Researcher: This site on the Marinobacter sp. tail protein mixes oily and aromatic side chains with charged ones. A binder has to cover the first kind without cutting the second off from water or a partner. My starting design is a helical minibinder of 78 residues.

The target sequence is: MIYTATITTSKNTALAALKHTVLNVTKGLVYKVEFYFPSGSAGLMGLAVFDGLFQLWPSTVGEFFASDDETISFDDMYLKEAAPYQLDIYTYNLDDTYDHQAQARVGLVSQDVYMARWLPTMGYDYFVELLNKMAAEQAKMAAEQAAQLQDTPYEWLVKQLEVSE

The starting binder is: SSAIEKLKEVAEELKIQLKKTSNPKKQARLIVRMMIIADELEDQIDDPDEKEEFRALAIDHFEEILAIIKKNNDDHHQ

Modeller: Its second and third helices face the target. All structures and outcomes here come from prediction, and none is measured. Each design makes changes to the template, meaning the best binder so far.

Researcher: Binder Arg29 rests on target Met77, and binder Ile59 on target Pro120. Would p.Arg29Lys + p.Ile59Trp be a gain or a loss for binding?

Modeller: Neither, as predicted, so the template stays. Lys29 touches target Asp75 and Met77. Trp59 meets target Trp118 and Pro120 and hydrogen-bonds to the Arg117 backbone. The added contacts bring no evident benefit.

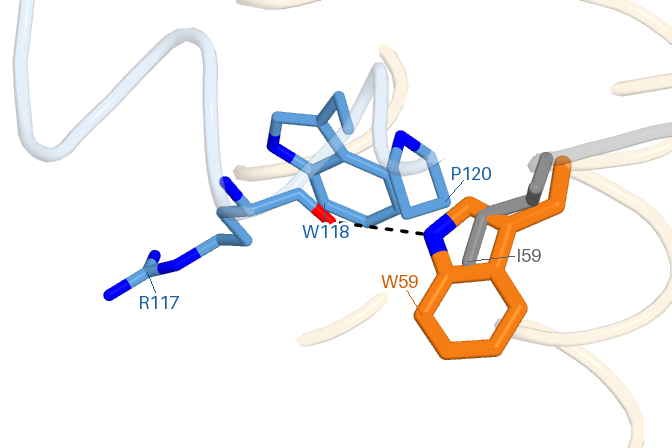
The p.Ile59Trp change beside target Arg117, Trp118 and Pro120, with the old side chain gray, the new one orange and target residues blue. Each close-up shows one of several predicted models, with close polar atoms joined by dashes; the discussion ignores those that don't recur across predictions.

Researcher: Binder Ile31 touches target Phe127, while binder Arg55 sits near the target's similarly charged Arg117. Does p.Ile31Arg + p.Arg55Lys enhance affinity over the template?

Modeller: No, predicted affinity is greatly diminished, and the binder has no reliable placement. Putting a charge against an oily contact is the likelier cause, since Lys55 keeps the charge already there.

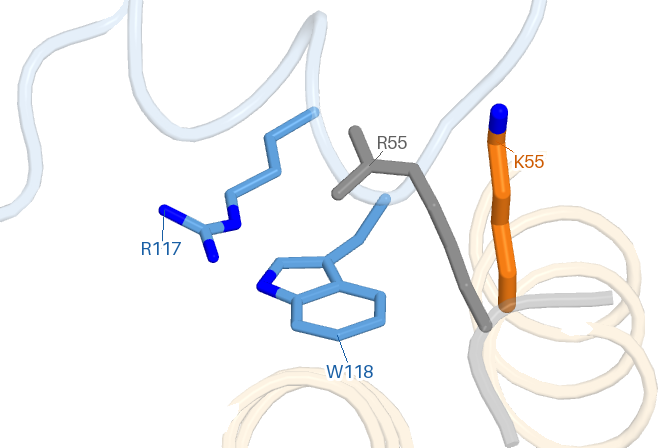
The p.Arg55Lys change near target Arg117 and Trp118, overlaid on the template's pose.

Researcher: Binder Ala28 meets target Met77, Leu130 and Met134, and binder Val32 meets target Leu29, Tyr31 and Met77. Suppose p.Ala28Ile + p.Val32Tyr were present. Would this be a poorer binder?

Modeller: Yes, a far poorer one in the prediction, with no trustworthy pose. Tyrosine may be too bulky for valine's place, though the pair leaves each change's share open.

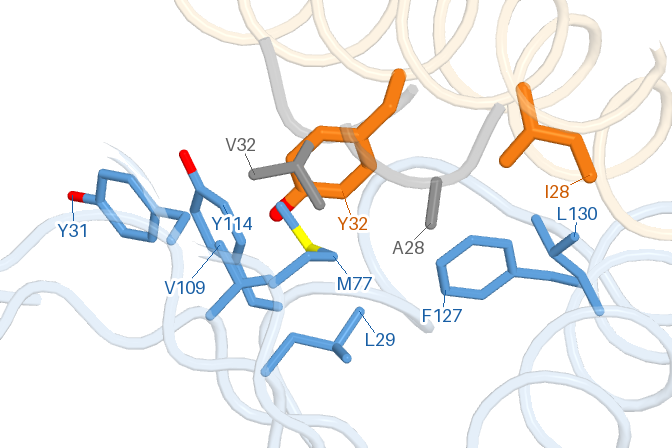
The p.Ala28Ile + p.Val32Tyr changes near target Leu29, Tyr31, Met77 and Leu130, overlaid on the template's pose.

Researcher: Binder Ala38 and Phe62 both lie against target Trp118, and Phe62 also against target Leu119. Hypothetically, would p.Ala38Ser + p.Phe62Asp make binding worse or better?

Modeller: Worse, as modelled, and the docking becomes uncertain. Both changes put polar groups against a hydrophobic surface, where shedding their water is probably costly.

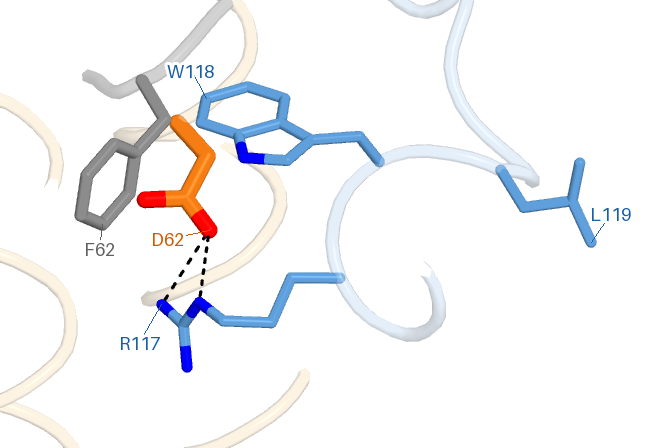
The p.Phe62Asp change with target Arg117, Trp118 and Leu119.

Researcher: Binder Asp39 touches target Tyr114 and forms a salt bridge with target Arg117. Binder Glu63 only grazes target Pro120 and Gly123. Should I worry that p.Asp39Tyr + p.Glu63Lys might wreck binding?

Modeller: Yes, binding is predicted to worsen, with no clear pose. Removing the arginine's acidic partner may be responsible, although the charge reversal could contribute.

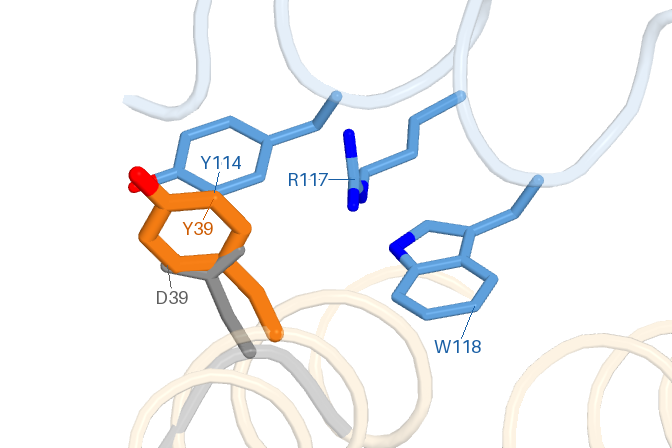
The p.Asp39Tyr change with target Tyr114, Arg117 and Trp118.

Researcher: Binder Lys25 leans on target Met77. With p.Lys25Arg, is binding tightened or loosened?

Modeller: Seemingly neither, by the prediction, so lysine stays. Arg25 keeps that contact and adds a hydrogen bond to the target's Met77 backbone. Either long, positive side chain appears to serve.

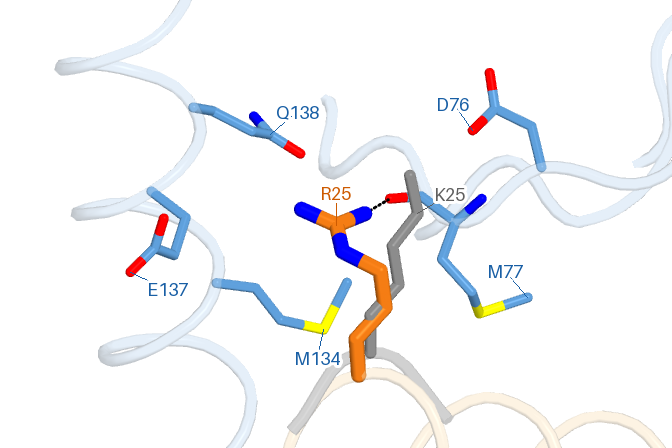
The p.Lys25Arg change with target Asp76, Met77 and Met134.

Researcher: Binder Val32 sits among target Leu29, Tyr31 and Met77, and binder Arg55 near target Arg117. Would p.Val32Ala + p.Arg55Ala be a gain or a loss?

Modeller: A predicted loss, without a dependable pose. Alanine probably underfills valine's place, and any relief of charge repulsion fails to compensate.

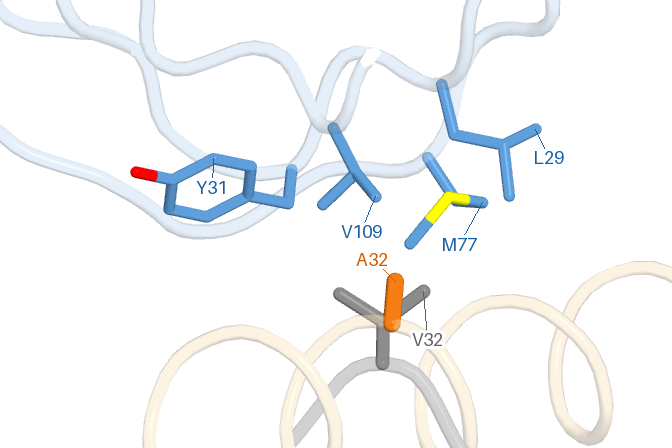
The p.Val32Ala change with target Leu29, Tyr31, Met77 and Val109.

Researcher: Binder Ala28 faces target Met77, Leu130 and Met134, and binder Phe62 covers target Trp118 and Leu119. Does p.Ala28Pro + p.Phe62Lys enhance affinity?

Modeller: No, computed affinity is sharply diminished, and no convincing complex emerges. Proline can disrupt the second helix, while lysine replaces an aromatic contact with a charge. Either could account for it.

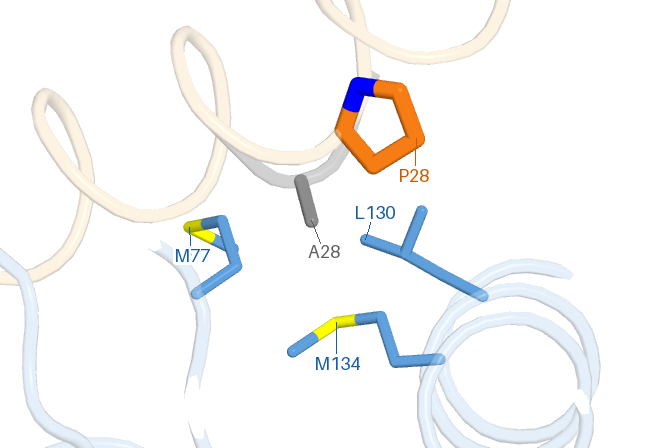
The p.Ala28Pro change with target Met77, Leu130 and Met134.

Researcher: Take binder Ala28 again, with those same neighbours, and binder Glu42, which pairs with target Arg117 and touches target Trp118. Would p.Ala28Phe + p.Glu42Gln make a poorer binder?

Modeller: Yes, a poorer one is expected, and its placement is uncertain. A rigid ring may fit badly at position 28, but its effect cannot be separated from the loss of glutamate's charge.

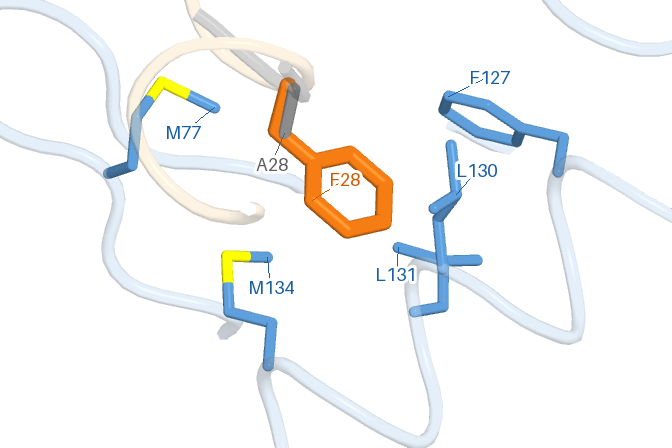
The p.Ala28Phe change with target Met77, Phe127, Leu130, Leu131 and Met134.

Researcher: Binder Gln27 touches target Leu130, and binder Glu42 adjoins target Arg117 and Trp118. Would p.Gln27Arg + p.Glu42Thr make binding worse or better?

Modeller: Much worse, as computed, leaving no pose to interpret. Threonine is shorter and less suited to a helix, and arginine brings charge beside a leucine, so both are suspects.

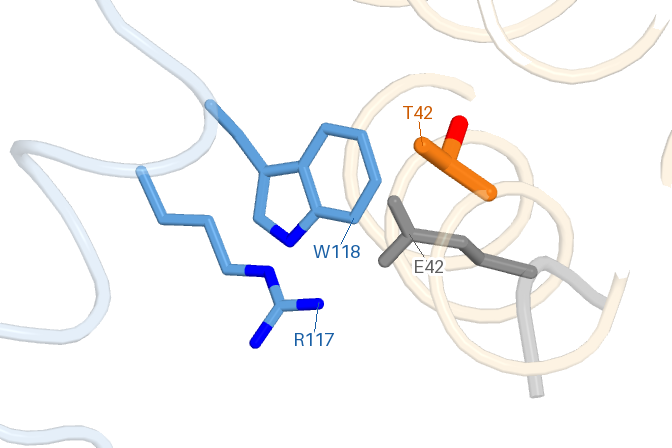
The p.Glu42Thr change near target Arg117 and Trp118, overlaid on the template's pose.

Researcher: Binder Met35 lies on target Tyr114, Met115, Trp118 and Leu119, and binder Ala28 on target Met77, Leu130 and Met134. I'm worried p.Ala28Ile + p.Met35Phe might wreck binding. Should I be?

Modeller: No, it is predicted to enhance binding, and this design becomes the template. Ile28 keeps alanine's contacts and adds target Phe127 and Leu131. Phe35 gives up target Tyr114 but gains Val109 and Phe127. Together they probably fill the hydrophobic surface more fully. Since isoleucine is accommodated here, suspicion for its earlier setback falls on the accompanying Tyr32.

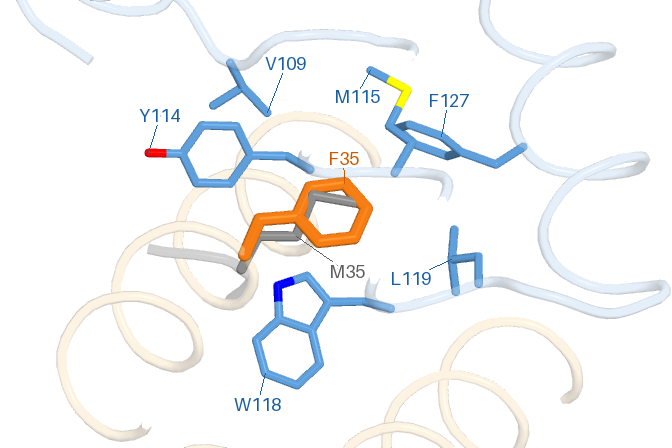
The p.Met35Phe change with target Val109, Tyr114, Met115, Trp118, Leu119 and Phe127.

Researcher: Binder Glu42 still meets target Arg117 and Trp118, and binder Phe62 meets target Trp118 and Leu119. With p.Glu42Tyr + p.Phe62Leu, is binding tightened or loosened?

Modeller: Greatly loosened, by the look of the prediction, with no settled pose. Leucine is still oily, so position 62 may need the ring's shape, though tyrosine could also crowd target Trp118.

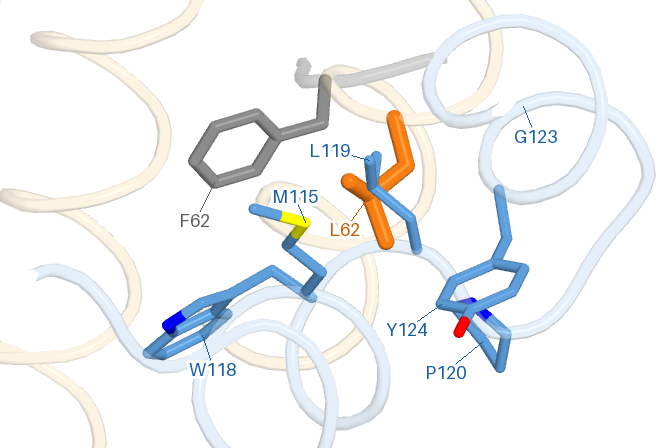
The p.Phe62Leu change near target Trp118, Leu119 and Pro120, overlaid on the template's pose.

Researcher: Binder Phe35 contacts target Val109, Met115, Trp118, Leu119 and Phe127, and binder Lys70 lies along target Tyr126. Is p.Phe35Met + p.Lys70Asp a gain or a loss?

Modeller: A large predicted loss, and the binder cannot be placed reliably. Restoring methionine may sacrifice aromatic packing, while aspartate lacks the long carbon chain that lysine offers the tyrosine.

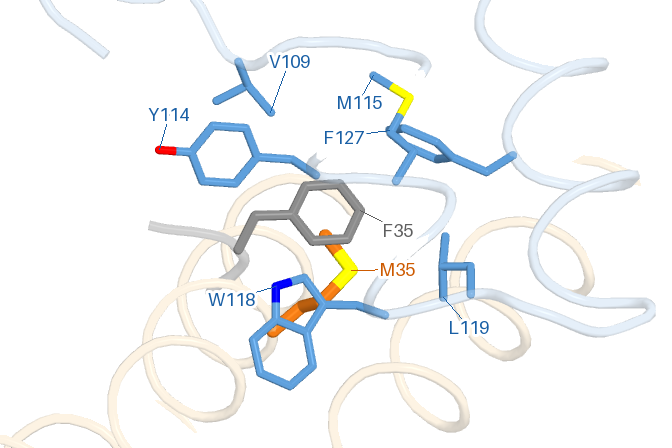
The p.Phe35Met change near target Val109, Trp118, Leu119 and Phe127, overlaid on the template's pose.

Researcher: On the binder's third helix, Ile59 touches target Trp118 and Pro120, and Leu66 touches target Leu119, Gly123 and Phe127. Does p.Ile59Arg + p.Leu66Met enhance affinity?

Modeller: Yes, predicted affinity is greatly enhanced, and both changes enter the template. Arg59 lies on target Trp118 and hydrogen-bonds to the Arg117 backbone. Met66 trades target Leu119 for Tyr126. Binder Asp39 gains a hydrogen bond to target Trp118, while binder Glu42 loses its salt bridge. The flexible side chains may seat the helix better. Trp59 makes a similar backbone bond in a design with no gain, so that bond alone is a doubtful explanation.

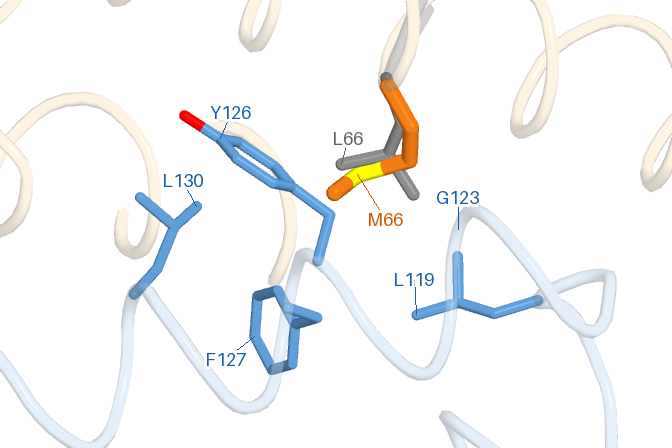
The p.Leu66Met change with target Leu119, Gly123, Tyr126 and Phe127.

Researcher: Binder Ile36 rests on target Tyr31 and Val109, and binder Phe62 on target Trp118 and Leu119. Suppose p.Ile36Leu + p.Phe62Trp were present. Would the binder be poorer?

Modeller: Yes, far poorer, as modelled. Both new residues keep the same partners, so their own contacts do not explain it. Elsewhere, binder Arg59 loses its backbone bond, and binder Val32 and Phe35 lose target Val109 and Met115 respectively. The altered shapes may nudge the helices out of position.

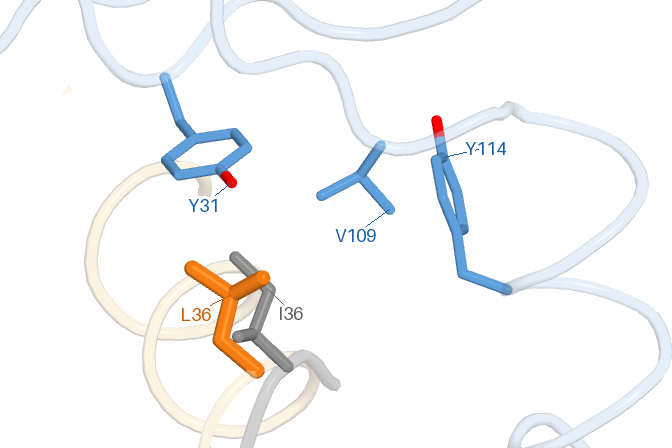
The p.Ile36Leu change with target Tyr31, Val109 and Tyr114.

Researcher: Binder Asp39 engages target Tyr114, Arg117 and Trp118, and binder Arg55 now touches that tryptophan too. Would p.Asp39Pro + p.Arg55Met make binding worse or better?

Modeller: Far worse, in the prediction. Pro39 touches only target Trp118, and Met55 lies against target Arg117 and Trp118. Aspartate's salt bridge and hydrogen bond vanish, and proline probably strains the helix. Binder Glu42 regains its salt bridge without rescuing the design.

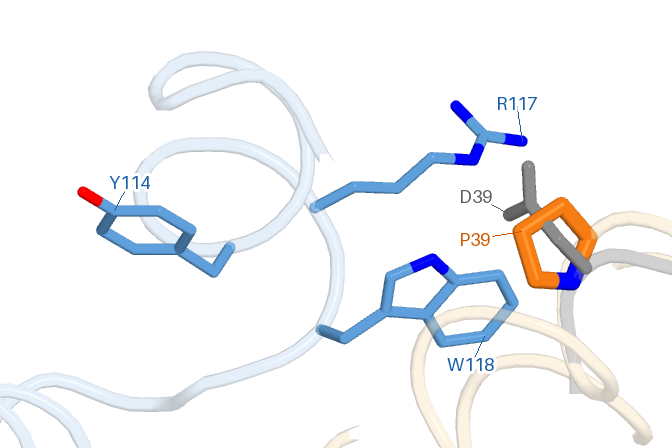
The p.Asp39Pro change with target Tyr114, Arg117 and Trp118.

Researcher: Binder Pro24, early in the second helix, touches target Lys133. Should I worry that p.Pro24Val might wreck binding?

Modeller: No, binding is expected to improve, and valine joins the template. Val24 keeps target Lys133 and adds Leu130, plausibly extending the hydrophobic contact. As a lone change, it can take the credit.

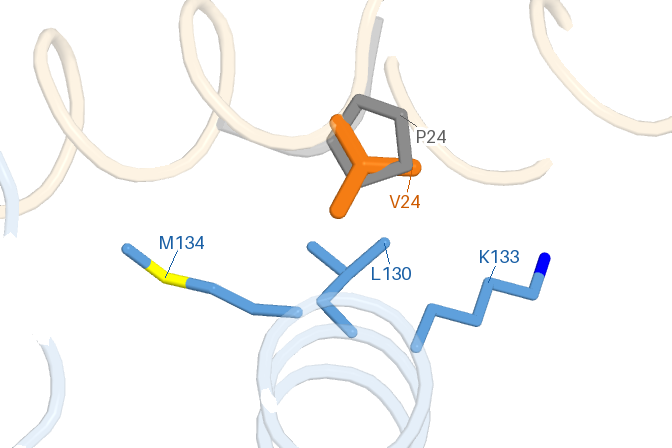
The p.Pro24Val change with target Leu130, Lys133 and Met134.

Researcher: Which design is best overall?

Modeller: The one carrying p.Pro24Val + p.Ala28Ile + p.Met35Phe + p.Ile59Arg + p.Leu66Met. It is predicted to bind far better than the start, with a confidently modelled interface.

Its sequence is: SSAIEKLKEVAEELKIQLKKTSNVKKQIRLIVRMFIIADELEDQIDDPDEKEEFRALARDHFEEIMAIIKKNNDDHHQ

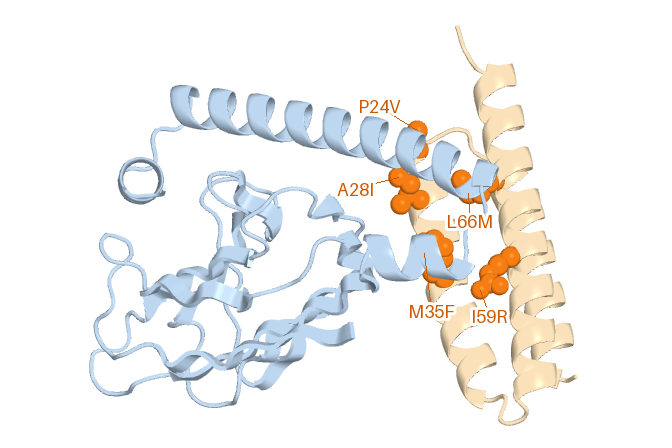
The whole final complex, with the target pale blue, the binder pale orange and side chains that differ from the start as orange spheres.

Researcher: What does this target want from a binder?

Modeller: The predictions favor a closely fitted hydrophobic face. On the binder's second helix, branched Val24, Ile28, Ile31, Val32 and Ile36 cover a surface that includes target Tyr31, Met77, Phe127 and Leu130. Binder Phe35 and Phe62 set rings against target Trp118 and Leu119, with small Ala38 alongside. On the third helix, the long Met66 and Lys70 reach target Tyr126.

They also favor polar partners around target Arg117 and Trp118: an acid at binder position 39 and arginine at 59. The salt bridge from binder Glu42 seems dispensable, although every design replacing that residue fares worse.

They disfavor designs with charge at binder positions 31 or 62, proline at 28 or 39, or a smaller or larger residue at 32 or 62. Those warnings all come from paired changes, so the blame on any single position remains an inference.